# Shaping an antibody interface against a fungal WSC domain

The target is the WSC domain of protein ARB_07870 from the fungus Arthroderma benhamiae. The site combines exposed aromatic side chains with charged ones, spread over strands, loops and a helix.

Target sequence: GYNYTGCYSDSPSNRTLSGSFTYNEKMTVELCASFCNGTKYFGVEYFSECYCGANMFPGSTIQPESDCGFFFSANKTQHCGGSNRINIYTKL

Starting antibody Fv: VH: QVQLVQSGAEVKKPGASVKVSCKAFGYTSTHYAIHWVRQAPGQGLEWVGWIVMGRDRTKYAQKFQGRVTMTRDTSISTAYMELSRLRSDDTAVYYCARLILIEEGLSYFVWGQGTMVTVSS VL: DIQMTQSPSSVSASVGDRVTIACRASQDVFDFLNWYQQRPGKAPQLLIYAADNLESGVPSRFSGSGSGTDFTLTINSLQPEDFATYYCQQDFTGSLTFGGGTKLEIK

Co-folded model of the target and the binder:
């Protein structure tokens, strides 16, 4: 499984996780975990985005959890980062 | 009820480009993806790519990478697909499609009416 | 790159027959599998979503089953209007990957 690590800065020019990426309107934390299965990190952002990566961009910094207040379009009970903010999960 | 209305049929010469539009109508959020799917005469359905309207993010099928560009104008709820360096095997009906979420995780796709693009010398 | 393999590619059947169409995904797609009907000259129409849920207005003679990598569409008591091409389609990866289609011909 994966554990929640935190809310991190993100941007198109400085992606925190630069491996696989997808958009899925049915996205959830669980779907992203399944999509990224086998990578060290996954991250969710902006209602429906899922990023995978073996490494985090060193310039990404932890941010207040209040910056990651978006919910998934498909699951209004789960946070999904924010504008230029990504919720990061780390493989156990 | 969400509807997708596409631009009219196009006839193009090999080597030209075509730009197809897809306008969304109906009450909806501002953040959604428009998928493009094509079907050559007598053939199956082939995904071309998607564009996220609220984010201007795109993903293209590998086959079309380098020849397709998807753009959008969110002020008129319209997505565009441009395919360049056309060849005869690009002749197809091009559809746009959008996923609609229903409460409790249920969903369905809404399809545009299709745009016939004919590439002939 | 997920592949969706559909079989058979075509089938001939009589009105009243039971028809079964198979779809295999190259990786686990869980229940993110849809079935479409396409009549000649028309856009595809959704029949089954999330593997086994009938879309509103679809006759109960259609049913879907399966999960993971192996899925089946069944048409019980085939009717003349069922004369069409059927596609499976995954939406787990965010891309829409279709099977090659099964053309149902009624004799």
């Amino acid at each position: 499984g994966y554990n929640y690590t935190g809310c991190y800065s993100d941007s198109p020019s400085n992606r925190t996780l630069s491996g696989s990426f997808t958009y899925n309107e049915k996205m959830t934390v669980e779907l992203c975990a399944s999509f990224c299965n086998g990578t060290k990190y996954f991250g969710v952002e902006y209602f429906s985005e899922c990023y995978c990566g073996a490494n985090m961009f060193p310039g990404s910094t932890i941010q207040p959890e209040s910056d990651c207040g978006f919910f998934f379009s498909a699951n209004k009970t789960q946070h999904c980062g924010g504008s230029n903010r990504i919720n990061i999960y780390t493989k156990l | 009820q969400v509807q997708l209305v596409q631009s009219g049929a196009e006839v193009k010469k090999p080597g030209a480009s075509v730009k197809v539009s897809c306008k969304a109508f109906g009450y909806t959020s501002t953040h959604y993806a428009i998928h493009w799917v094509r079907q050559a005469p007598g053939q199956g359905l082939e995904w071309v790519g998607w564009i996220v309207m609220g984010r201007d993010r795109t993903k293209y099928a590998q086959k079309f990478q380098g020849r397709v560009t998807m753009t959008r104008d969110t002020s008129i709820s319209t997505a565009y697909m441009e395919l360049s360096r056309l060849r005869s095997d690009d002749t197809a009906v091009y559809y746009c499609a959008r996923l609609i979420l229903i409460e409790e995780g249920l969903s369905y796709f809404v399809w545009g009416q299709g745009t016939m693009v004919t590439v002939s010398s | 790159d997920i592949q969706m393999t559909q079989s058979p590619s075509s089938v001939s059947a009589s009105v009243g027959d039971r028809v079964t169409i198979a779809c295999r995904a190259s990786q686990d797609v869980f229940d993110f599998l849809n079935w479409y009907q396409q009549r000649p000259g028309k856009a595809p129409q959704l029949l089954i979503y999330a593997a086994d849920n009938l879309e509103s207005g679809v006759p109960s003679r259609f049913s879907g089953s399966g999960s993971g990598t192996d899925f089946t569409l069944t048409i019980n008591s085939l009717q003349p209007e069922d004369f069409a091409t059927y596609y499976c389609q995954q939406d787990f990866t965010g891309s829409l990957t279709f099977g090659g289609g099964t053309k149902l011909e009624i004799k």

Antibody residues carry H: for the heavy chain or L: for the light chain, target residues have no prefix, and numbering is sequential along each chain. Every structure here is predicted, and every verdict on binding is computed from those models rather than measured.

Initially, the heavy chain surrounds Y23 and reaches the acidic pair E45 and E49. The light chain covers helix residues L31, S34 and F35, and both chains meet K26. Each round makes one or more swaps in the parent, the best design so far.

## Round 1: H:G54Y and H:L101G

H:G54 in CDR-H2 grazes Y46, while H:L101 in CDR-H3 rests against E25 and S73. The variant scores below the parent and is dropped. Neither new residue keeps a steady contact, and H:R55 loses its salt bridge to E45. Removing the leucine probably costs packing that the tyrosine does not replace.

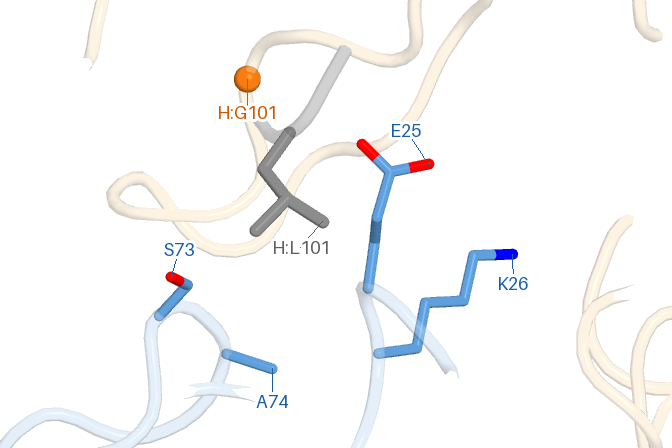
H:L101G near E25, K26, S73 and A74, with the old side chain gray, the new one orange and target residues blue. These views use one predicted model apiece and draw its polar contacts as dashes; only those that persist from model to model count as bonds in the text.

## Round 2: L:T93S

L:T93 in CDR-L3 hydrogen-bonds to T22 through its backbone. The swap is expected to hurt and is set aside. Serine keeps that bond, but heavy-chain contacts with Y23, E25 and Y51 disappear. Losing a methyl group may shift the pose, though nothing local explains the result.

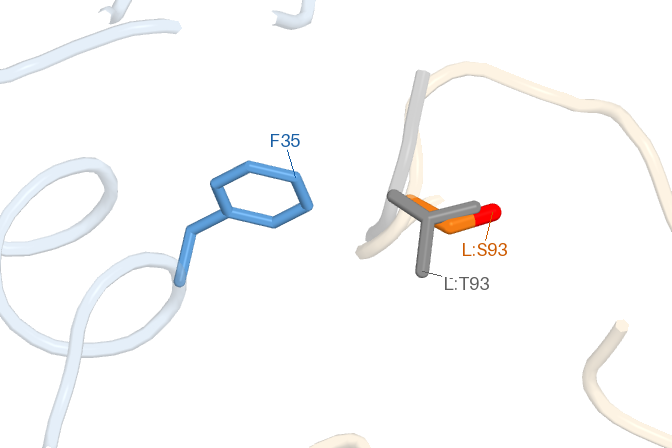
L:T93S beside target residue F35.

## Round 3: H:E104P and H:S107G

In CDR-H3, H:E104 has no steady partner and H:S107 only brushes K26. The pair is predicted to be tolerated, with no clear gain, so the parent stays. The backbones of H:G105 and A74 now share a hydrogen bond, while H:H31 loses its packing against Y23. These changes may cancel.

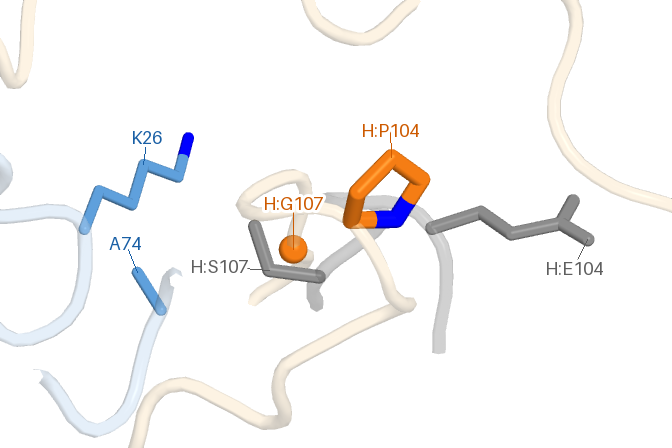
H:S107G and H:E104P with K26 and A74.

## Round 4: H:R57Q and H:L101D

H:R57 in CDR-H2 lies against F21, hydrogen-bonds to Y51 and sits near the similarly charged R15. H:L101 contacts E25 and S73. The swaps are predicted to be severely damaging and are discarded. Glutamine trades the arginine's contacts for a hydrogen bond to R15. Aspartate lies against E25, which loses its bond to the H:A33 backbone. Placing an acid beside an acid is a plausible cause.

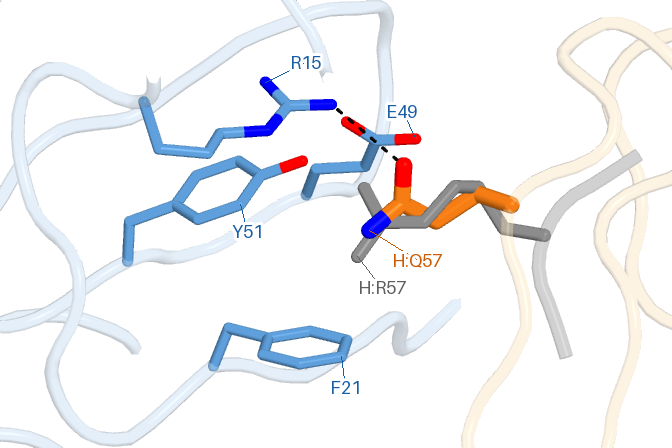
H:R57Q among R15, F21, E49 and Y51.

## Round 5: H:G54D, H:S107G and L:T93S

H:G54 and H:S107 lightly touch Y46 and K26, respectively, and the L:T93 backbone bonds to T22. The combination scores slightly above the parent and replaces it. Those contacts persist, while H:H31 gains a hydrogen bond to S48 and H:E104 settles against N75. The benefit may therefore be indirect. L:T93S, unfavorable alone, can evidently belong to a favorable set.

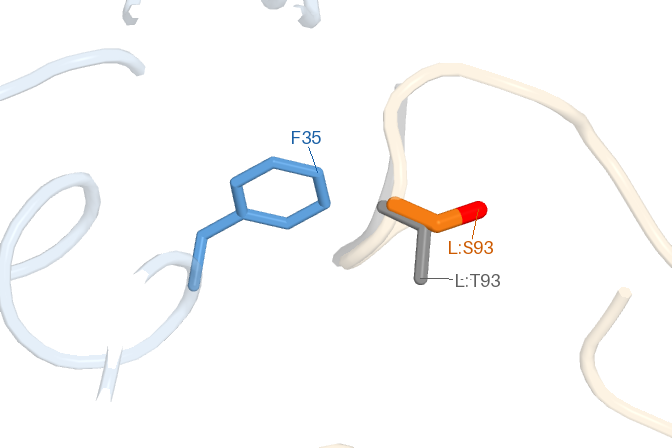
L:T93S shown with F35.

## Round 6: H:H31N and H:V52T

H:H31 in CDR-H1 contacts Y23, Y46 and F47 and hydrogen-bonds to S48. H:V52 in CDR-H2 leans on Y23. The swaps are expected to help, and both are kept. Asparagine retains F47 and bonds to S73, while threonine stays on Y23. H:D54 now packs against Y46, and H:R55 bonds to the S83 backbone. The smaller residue at H:31 may let neighboring loops seat better, but neither swap is isolated here.

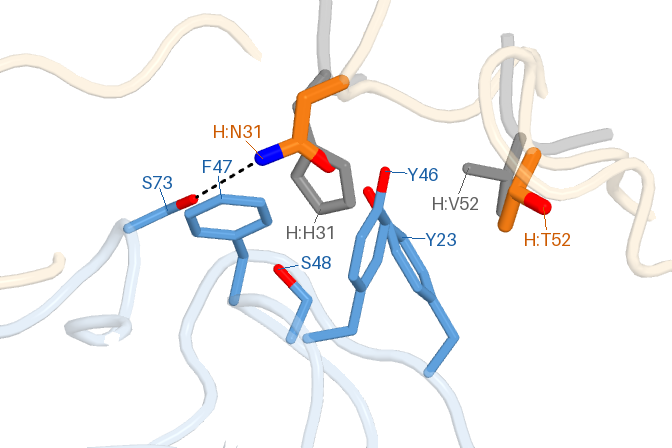
H:H31N and H:V52T with Y23, Y46, F47, S48 and S73.

## Round 7: H:L101K, L:S93R and L:G94I

H:L101 meets E25 and S73, the L:S93 backbone bonds to T22, and L:G94 skims T22, Y23 and N24. The variant scores far below the parent and is dropped. Lysine finds no steady partner, arginine reaches F35 but gives up the T22 bond, and isoleucine contacts Y23. L:F30 and L:F92 both leave S34, suggesting that added bulk in CDR-L3 disturbs the fit against the helix.

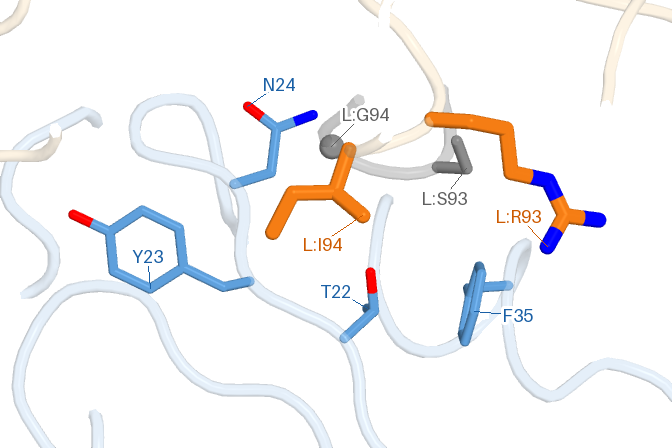
L:G94I and L:S93R with T22, Y23, N24 and F35.

## Round 8: H:D56G

H:D56 in CDR-H2 makes no lasting contact with the target. The swap is predicted to be slightly advantageous and is carried forward. Glycine makes none either, so contacts do not explain the gain. Its backbone freedom might suit the loop.

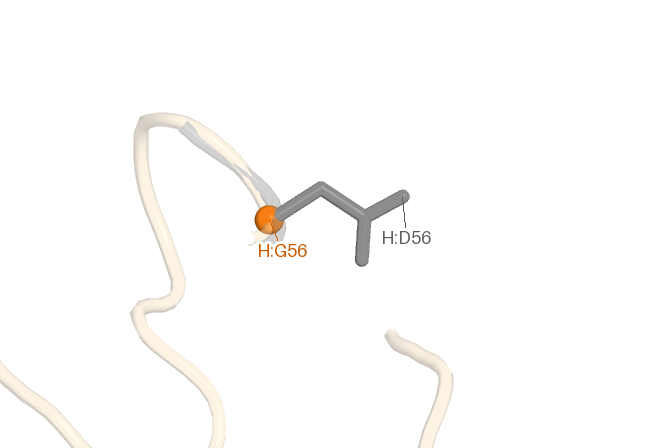
H:D56G, with no target residue close enough to be drawn.

## Round 9: H:T52V and H:E104P

H:T52 rests on Y23, while H:E104 lies against A74 and N75 and hydrogen-bonds to the latter. The swaps are expected to hurt, and the parent stands. Valine keeps Y23, but proline retains only A74. H:W50 also loses F21, and H:R55 its bond to S83. Proline may cost more than in round 3 because the glutamate now has contacts to lose, although the return to valine could also matter.

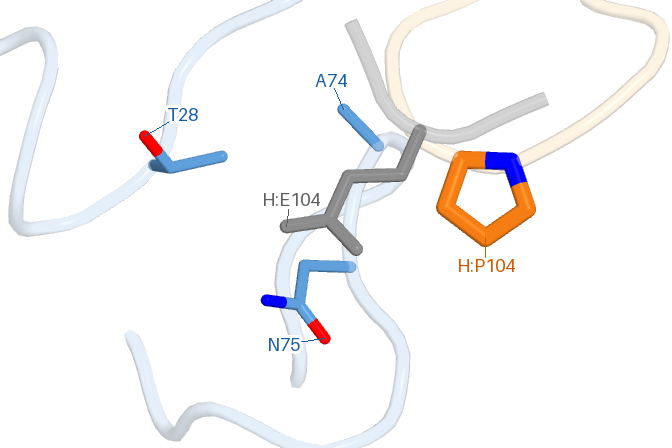
H:E104P near T28, A74 and N75.

## Round 10: L:F32E and L:F92I

L:F32 in CDR-L1 contacts K26 and L31. L:F92 in CDR-L3 covers L31, S34 and F35, and its backbone bonds to N24. The pair is predicted to be damaging and is not kept. Glutamate retains L31 but forms no salt bridge with K26, and isoleucine loses F35 and N24. Broad aromatic rings seem to cover this surface better.

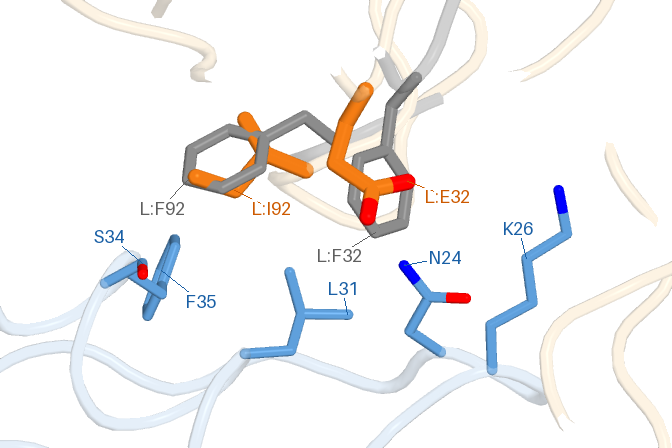
L:F92I and L:F32E with N24, K26, L31, S34 and F35.

## Round 11: H:D54G and H:R57L

H:D54 packs against and hydrogen-bonds to Y46. H:R57, still near R15, contacts F21, bonds to Y51 and forms a salt bridge with E49. The variant scores above the parent and takes its place. Glycine lets go of Y46, leucine lies against F21 and E49, and H:K59 gains packing and a hydrogen bond with F21. Nonpolar contact and relief from repulsion by R15 may outweigh the lost polar bonds.

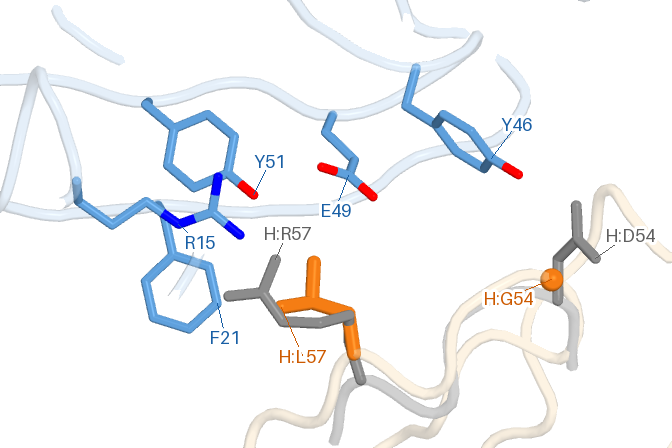
H:R57L and H:D54G with R15, F21, Y46, E49 and Y51.

## Round 12: H:L106Q

H:L106 in CDR-H3 makes only glancing contact with K26. The variant scores about level with the parent, which is retained. Glutamine touches K26 just as lightly, with some packing rearranged elsewhere. This position appears peripheral.

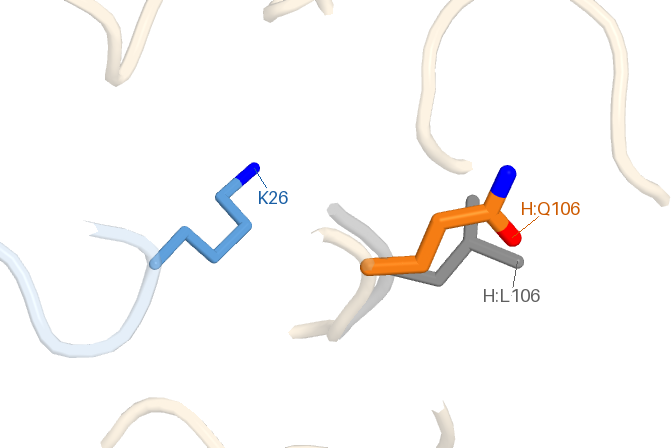
H:L106Q beside K26.

## Round 13: H:W50Y and H:R55L

In CDR-H2, H:W50 covers T22 and Y23. H:R55, though close to R15, forms salt bridges with E45 and E49 and leans on Y46. The swaps are expected to hurt badly and are rejected. Tyrosine keeps Y23 and bonds to its backbone but loses T22, while leucine retains only Y46. Losing the charge that pairs with the acids is the likeliest cause, though the smaller ring may contribute.

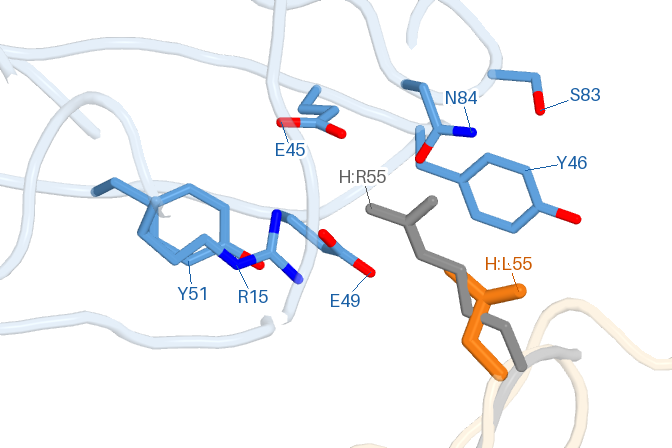
H:R55L with nearby residues including R15, E45, Y46 and E49.

## Round 14: H:T52F and L:F92V

H:T52 sits against Y23, and L:F92 spans L31, S34 and F35. The variant scores far below the parent and is abandoned. Its placement on the target is too uncertain for contacts to be read. Crowding at Y23 and reduced cover of the helix are both possible.

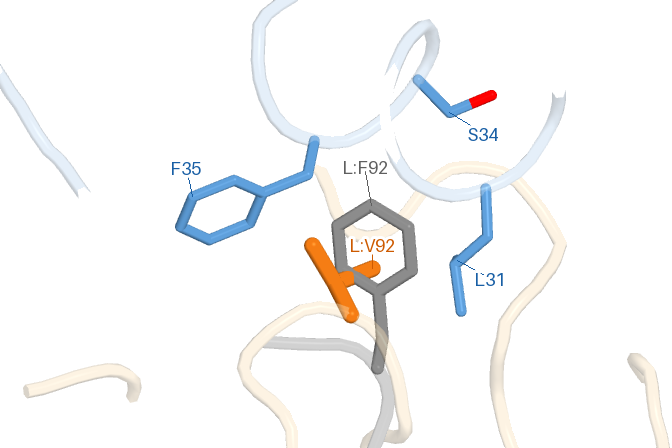
L:F92V with L31, S34 and F35.

## Round 15: H:R55K and L:D91Q

H:R55 pairs with E45 and E49 and contacts Y46. L:D91 in CDR-L3 forms a salt bridge with K26 and a backbone hydrogen bond to N24. The pair is predicted to be strongly damaging, so the parent remains. Lysine preserves the bridges to the acids, whereas glutamine keeps N24 but offers K26 only packing and a hydrogen bond. The H:Y32 backbone also loses its bond to Y23. The missing charge opposite K26 is a likely cause, although lysine may be an imperfect substitute for arginine.

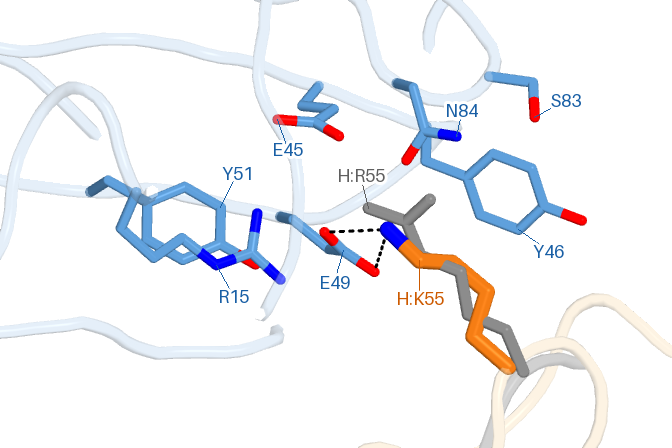
H:R55K with nearby residues including R15, E45, Y46 and E49.

## Round 16: H:Y32L, H:A33F and H:E104Q

In CDR-H1, the backbones of H:Y32 and H:A33 bond to Y23 and E25, respectively, and the alanine touches Y23. H:E104 rests on A74 and N75. The swaps are expected to hurt greatly and are dropped. Leucine loses the Y23 bond, phenylalanine adds packing against E25 and S48, and glutamine trades its packing for a backbone bond with A74. Meanwhile H:W50 loses T22, H:T52 loses Y23 and H:R55 loses E45. The large ring may wedge CDR-H2 away.

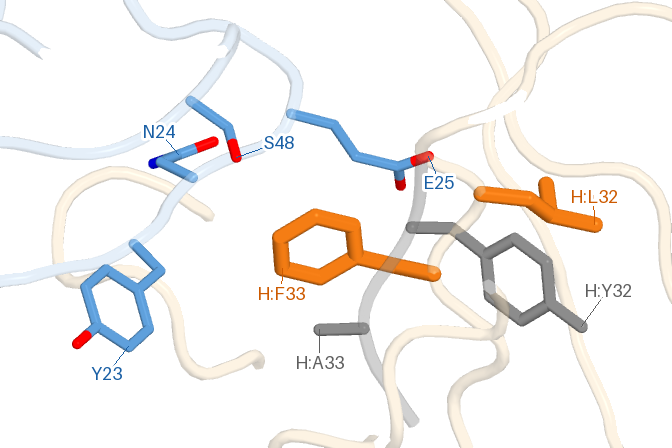
H:A33F and H:Y32L with Y23, N24, E25 and S48.

## The resulting design

The best design is the one made in round 11. It scores far above the start and has a confidently predicted interface. It carries H:H31N, H:V52T, H:D56G, H:R57L, H:S107G and L:T93S, with H:54 back at glycine.

Final sequence: VH: QVQLVQSGAEVKKPGASVKVSCKAFGYTSTNYAIHWVRQAPGQGLEWVGWITMGRGLTKYAQKFQGRVTMTRDTSISTAYMELSRLRSDDTAVYYCARLILIEEGLGYFVWGQGTMVTVSS VL: DIQMTQSPSSVSASVGDRVTIACRASQDVFDFLNWYQQRPGKAPQLLIYAADNLESGVPSRFSGSGSGTDFTLTINSLQPEDFATYYCQQDFSGSLTFGGGTKLEIK

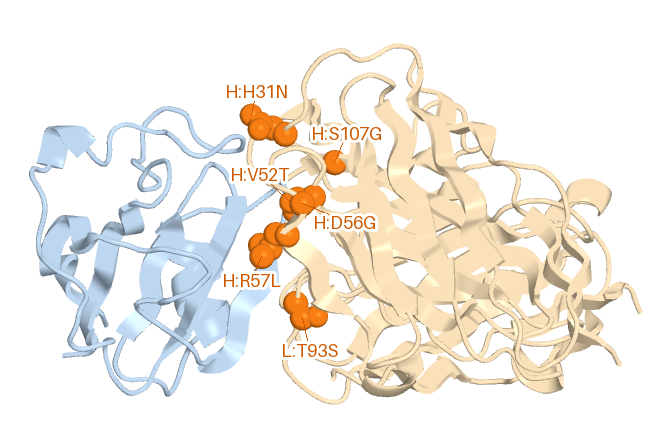
The final complex, with the target pale blue, the binder pale orange and side chains that differ from the start as orange spheres.

## What this target wants from a binder

The predictions favor a close fit around Y23, with tryptophan at H:50, small residues at H:33 and H:52, and backbone hydrogen bonds from CDR-H1. They also favor complementary charges, with H:R55 facing E45 and E49 and L:D91 facing K26. Phenylalanines at L:30, L:32 and L:92 cover the helix, and leucines at H:99 and H:101 lie along the loops bearing K26 and S73. The best model also places asparagine at H:31 against F47 and leucine at H:57 against F21.

The predictions disfavor added bulk at H:33, H:52, L:93 or L:94, glycine or a charged residue at H:101, removal of the light-chain rings at L:32 and L:92, and loss of charge at H:55 or L:91. Because these swaps come in combinations, each preference at a single position remains an inference.